# A nanobody at the surface of an ACT domain

A tyrosine sits on a β-strand of our target, an ACT domain-containing protein from Thermoflavifilum, in a surface it shares with histidines, acidic residues and several loops. A 120-residue nanobody is modelled against this site.

Target sequence: MKKDFSFIVYADNSFGILNRMINAFNRRRIRIRTLMASEDEQNPHTGSAGFILYTTEDMMRKVKPQIEKFIEVDHTHYEEGTTAFYQYLQQLSVEK

Starting nanobody: EVQLVESGGGLVQPGGSLRLSCTTSTSDFSKYAMGWYRQAPGKQRELVASITRKGIARYADSMKGRFTISRDNARNTVFLEMNNLTTEDTAVYYCNARLYLPYGGLENYWGQGTQVTVSS

In silico complex, binder last:
Amino acid sequence: MKKDFSFIVYADNSFGILNRMINAFNRRRIRIRTLMASEDEQNPHTGSAGFILYTTEDMMRKVKPQIEKFIEVDHTHYEEGTTAFYQYLQQLSVEK
Amino acid sequence: EVQLVESGGGLVQPGGSLRLSCTTSTSDFSKYAMGWYRQAPGKQRELVASITRKGIARYADSMKGRFTISRDNARNTVFLEMNNLTTEDTAVYYCNARLYLPYGGLENYWGQGTQVTVSS
């Protein structure tokens, strides 16, 4: 059964990392409903991205370690639903 | 709580070199991104260099290849090698440890700082 998953990624802000993550989702036919990416305010060489992905939990268990194998990726987190994604968006806006 | 202790600061002549060290108290050191920041009197704290937990090093553009960041996970230590120092490098240098958390939160720890003074 496909469901929405929040997927949050923290990574080195190298050129091409976002594209490589999107390609990994596309190759697995994971639908991306929403995407926000941002660089860190104190260090623009680091950044984060939040996704709402529409797929199965089995697919999330496969794609998470695939994304974490990228040397640029420091950490990922996923959970079912959209709550974690919108909490991530709220944290991005707190500095204002 | 993660505690960070910087060392290696001091007085050096222009053109000189220093090596800063920052030792941490955490058993999870390899899970933190590390960085060096500096603050000169009357100025805002600025990034000098950062290194990801997987070893990608990045530098502020103004460092012009004079500085090198490295980490030793076995010794819970991050280093900053500073070469060809000028008076503009005079500042308090701070060690930073950062872990990005879900929901956009982060754990962000700072050392007390070590003074670097470049003077004739």

Every structure and binding effect here is computed rather than measured. Residues are numbered sequentially along each chain, not by an antibody scheme. Each trial alters the reference, the best design so far, and its substitutions carry forward only if the prediction improves.

## The CDR2 and CDR3 loops

The binder's R98, in CDR3, forms a salt bridge with target D40. Does R98->N help or hurt? It hurts predicted binding. Asparagine, probably too short and lacking the charge, finds no lasting partner, and binder Y59 loses its backbone hydrogen bond to target H45.

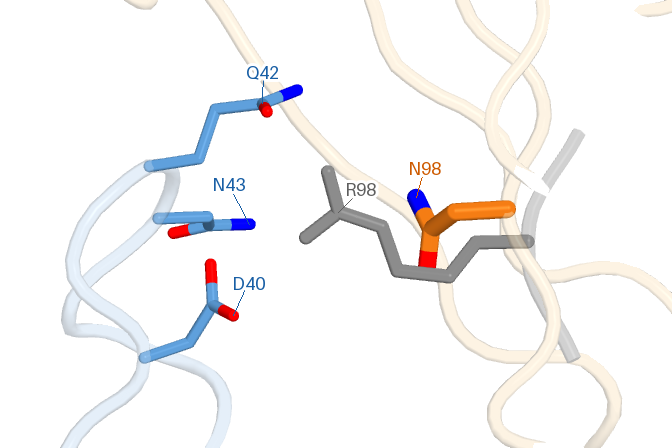
R98->N, with the old side chain gray, the new one orange, and target D40, Q42 and N43 blue. Each close-up shows one of several predicted models, with close polar atoms joined by dashes; the text follows the consensus of the predictions, so the two can differ.

In CDR2, R53 rests against target D74 and hydrogen-bonds to its backbone, while CDR3's N108 grazes target Q42. Would you say R53->Q with N108->M hurts or helps? The pair hurts badly in the prediction, leaving no reliable binding arrangement. Either substitution could be responsible.

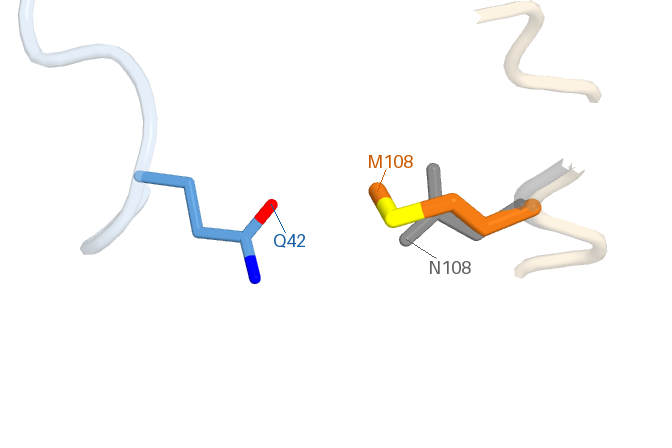
N108->M near target Q42, overlaid on the reference pose.

Binder K54 lies against target I71 and hydrogen-bonds to the backbone of target E68, F70 and V73. Does K54->F, together with N108->H beside target Q42, help or harm? It greatly harms predicted binding, and the nanobody's placement becomes uncertain. Phenylalanine cannot donate those hydrogen bonds, a plausible cause, though the histidine may contribute.

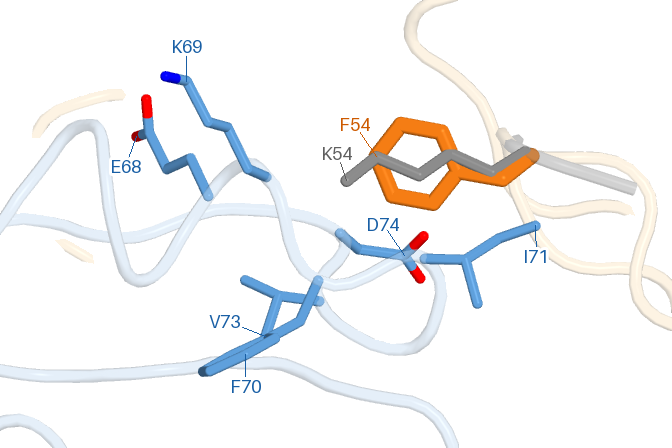
K54->F near target E68, F70, I71 and V73, overlaid on the reference pose.

In CDR3, Y100 leans on the target's strand tyrosine, Y10, and L101 has no consistent partner. Do Y100->F and L101->E help or hurt? They help predicted binding, and this design becomes the reference.

F100 meets target Y10 and T46, while E101 brushes target H75. Binder Y37, N96 and N108 gain hydrogen bonds to target Q42, although binder G104 loses its backbone bond to Y10. The loop may settle more favorably, but neither substitution can take the credit alone.

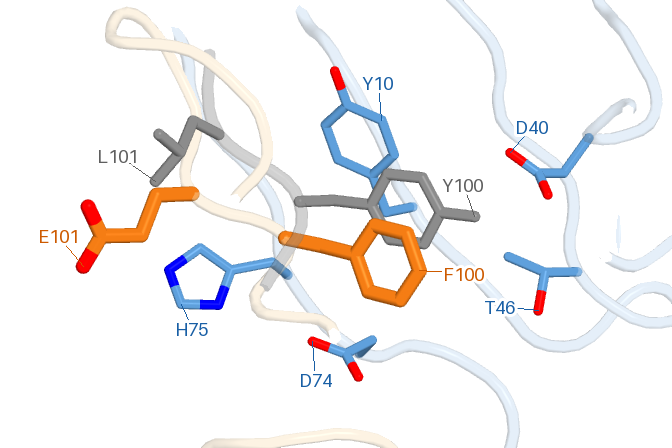
Y100->F and L101->E with target Y10, T46, D74 and H75.

CDR2's I56 nestles against target D12, I71 and E72. Can you say whether I56->N hurts or helps? It hurts modelled binding severely, and no dependable pose emerges. A polar amide is probably a poor replacement for a branched hydrocarbon against the target's isoleucine.

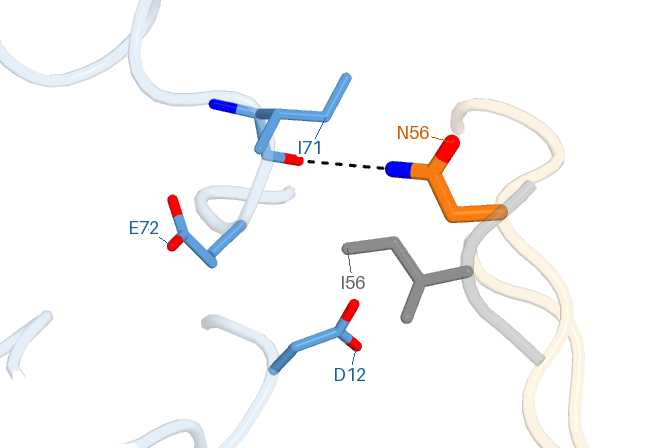
I56->N with target D12, I71 and E72.

## Around the target's D40 and D12

Binder R98 now touches target Q42 as well as pairing with D40. Put plainly, does R98->F help or harm? It does great harm to the prediction, with no convincing complex. An aromatic ring offers bulk but no positive charge, which this acidic spot seems to favor.

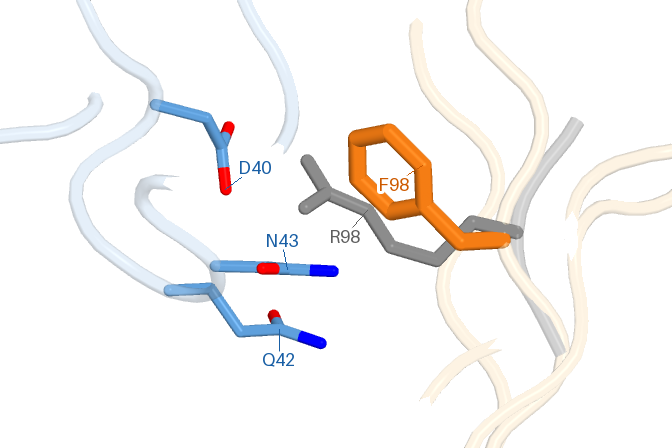
R98->F near target D40, Q42 and N43, overlaid on the reference pose.

Farther along CDR3, P102 sits against target H75 and H77. Does P102->Y help or hurt when combined with R98->L at the D40 salt bridge? Predicted binding falls sharply, and the pose is unresolved. Losing the charge again is a likely factor, though a bulky tyrosine replacing a rigid proline could also disturb the loop.

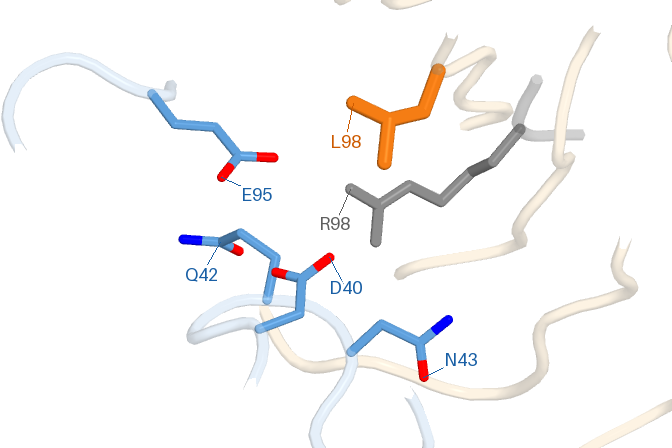
R98->L with target D40, Q42, N43 and E95.

Binder R58 forms a salt bridge with target D12, hydrogen-bonds to S14 and lies against H45, which binder Y59 only skims. Would R58->K with Y59->D hurt or help? The pair is predicted to hurt greatly, giving no trustworthy placement. Lysine keeps the charge but may not bridge the same partners, and the added aspartate may be unwelcome near an acidic surface.

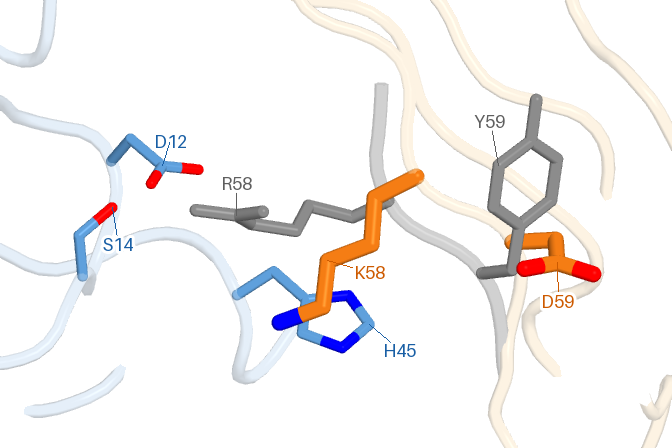
R58->K and Y59->D near target D12, S14 and H45, overlaid on the reference pose.

## CDR3 across the strands and the Q42 loop

Binder L106 rests on target Y10. Does L106->Y help or harm? It harms predicted binding. The tyrosine hydrogen-bonds to target D40, while binder F100 trades target T46 for D74 and H75. The new bond apparently does not repay the lost packing.

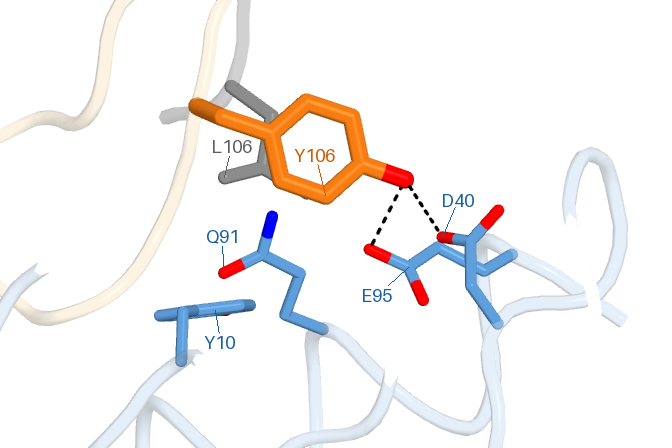
L106->Y with target Y10, D40, Q91 and E95.

Binder N108 hydrogen-bonds to target Q42. Does N108->Q help or hurt? It hurts, by the prediction. Glutamine keeps the bond, but binder Y37 and N96 lose theirs to Q42, and R98 no longer rests against it. The longer side chain may upset this shared arrangement, outweighing gains between binder F100 and target H75, and between binder Y103 and target E79.

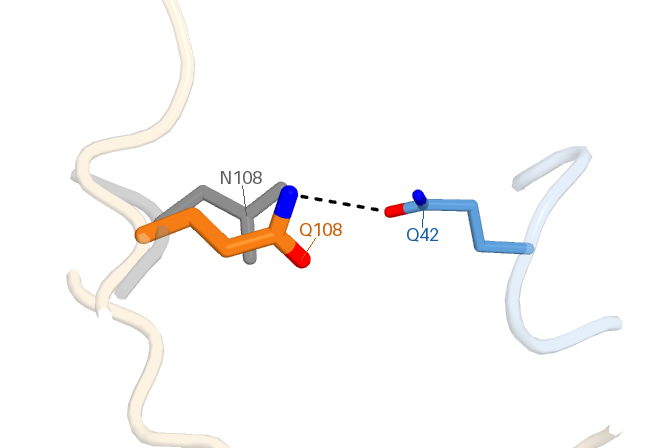
N108->Q beside target Q42.

Binder F100 contacts target Y10 and T46, while Y59, over in CDR2, just reaches target H45. Would you expect Y59->K with F100->M to hurt or help? Modelled binding weakens. K59 remains marginal, and M100 keeps Y10 but loses T46. A flexible chain may fill this space less well than a ring, although the lysine's effect cannot be separated.

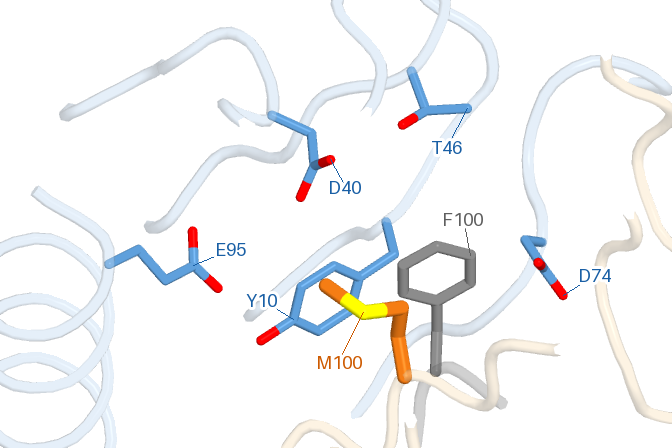
F100->M with target Y10, D40, T46 and D74.

Binder Y103 makes only glancing contact with target H77 and E79. Does Y103->G help or harm? It helps predicted binding and joins the reference. G103 still brushes H77, and binder F100 gains contact with target D74. Glycine may let the loop settle by shedding a large, underused side chain.

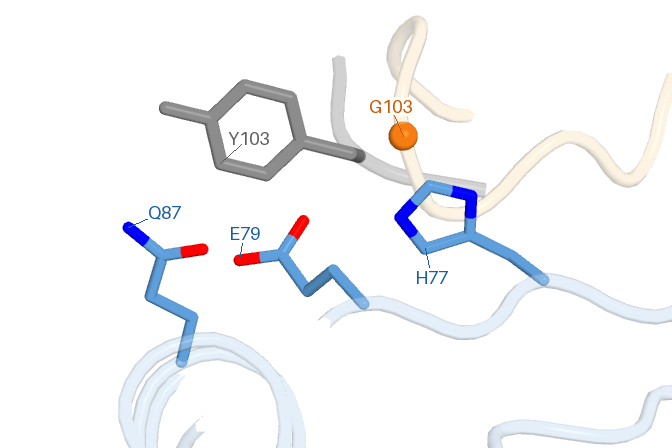
Y103->G with target H77, E79 and Q87.

## Around the target's D74 and its neighboring loops

Binder F100 now lies against target Y10, T46 and D74. Does F100->E help or hurt? It hurts predicted binding badly. Glutamate retains Y10 and adds a backbone hydrogen bond to target H75, but brings its negative charge near target D40. Binder P102 loses its packing on H75, and L106 on Y10. Repulsion and poorer packing probably outweigh the new hydrogen bonds, including those to target Q42.

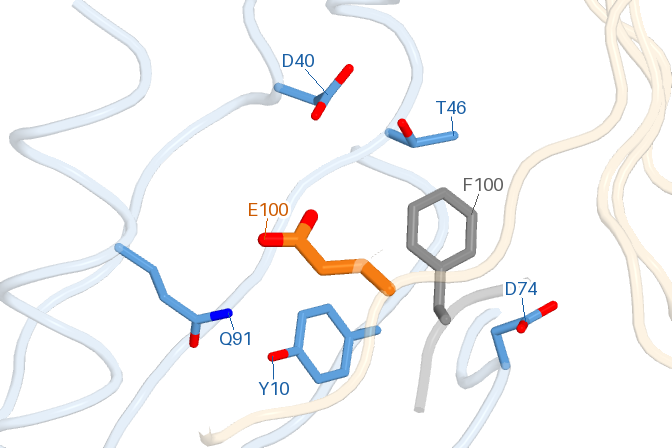
F100->E with target Y10, D40, T46 and D74.

Binder K54 still bonds to the backbone of target E68, F70 and V73 while touching I71. Can you say whether K54->L alone hurts or helps? The predicted loss is large, with no credible pose. Leucine offers hydrocarbon for packing, so the missing ammonium group and its hydrogen bonds are the likely explanation.

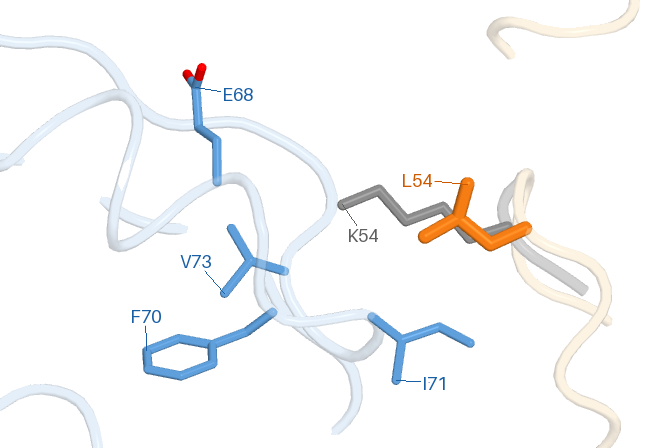
K54->L near target E68, F70, I71 and V73, overlaid on the reference pose.

With binder F100 on target Y10, T46 and D74, and G103 grazing target H77, do F100->D and G103->A help or harm? They greatly harm computed binding. D100 keeps Y10 and bonds through its backbone to target H75, but approaches the acidic target D40 and E95. A103 skims target Q87.

Binder P102 and L106 again lose packing, despite gains elsewhere with target Q42, V73 and Q91. The resemblance to the glutamate trial suggests charge repulsion, without clearing the alanine.

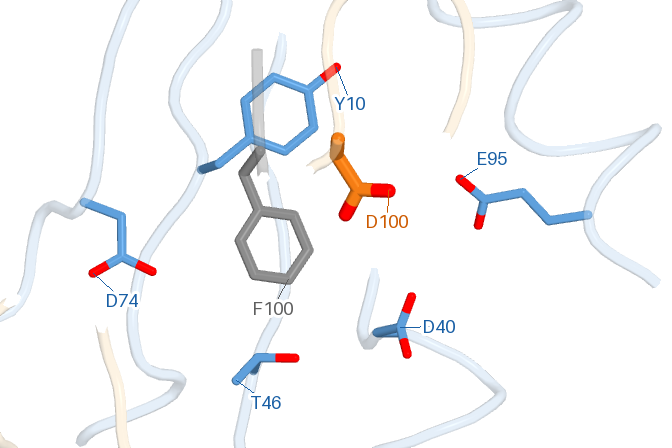
F100->D with target Y10, D40, T46, D74 and E95.

Binder R53 now forms a salt bridge with target D74, while R58 engages target D12, S14 and H45. Do R53->Q and R58->Q help or hurt? Expected binding drops steeply, and no clear pose remains. Glutamine can hydrogen-bond but cannot replace either salt bridge, which probably matters, though each position's share is unknown.

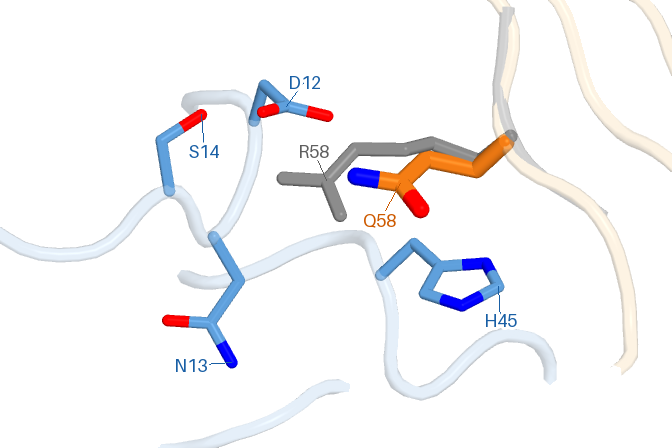
R58->Q near target D12, N13, S14 and H45, overlaid on the reference pose.

Given binder R53's hold on target D74 and L106's contact with target Y10, would R53->N with L106->Y hurt or help? The pair hurts severely in the prediction, leaving the complex ill-defined. L106->Y alone cost less on an earlier reference, suggesting that losing the arginine adds to the damage.

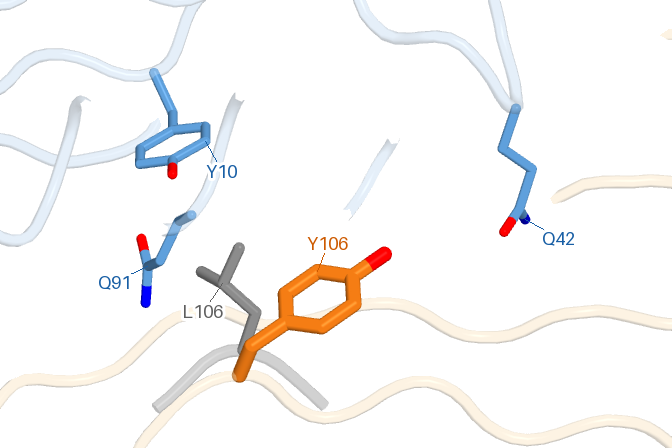
L106->Y near target Y10, Q42 and Q91, overlaid on the reference pose.

## The whole interface

The best design carries Y100->F, L101->E and Y103->G, and its predicted binding is far better than the starting nanobody's, with a confidently modelled interface.

Final nanobody: EVQLVESGGGLVQPGGSLRLSCTTSTSDFSKYAMGWYRQAPGKQRELVASITRKGIARYADSMKGRFTISRDNARNTVFLEMNNLTTEDTAVYYCNARLFEPGGGLENYWGQGTQVTVSS

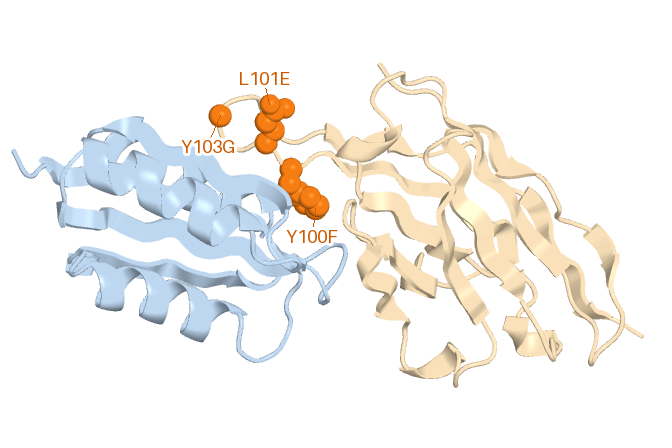
The final complex, with the target pale blue, the binder pale orange and the side chains that differ from the start as orange spheres.

The predictions favor binder arginines facing target aspartates: R53 with D74, R58 with D12 and R98 with D40. The evidence is cleanest for R98, the only one changed alone. They also favor lysine at binder position 54 to bond with the target's backbone, and hydrophobic isoleucine at 56 against target I71.

In CDR3, they favor nonpolar F100, P102 and L106 around target Y10, a glycine at 103, and the short amide of N108 sharing target Q42 with binder Y37 and N96. Binder E101 ends up against target H75, though its separate contribution is untested. The changes to avoid are placing an acid at binder position 100, removing the interface's positive charges, and trading existing packing for an extra hydrogen bond.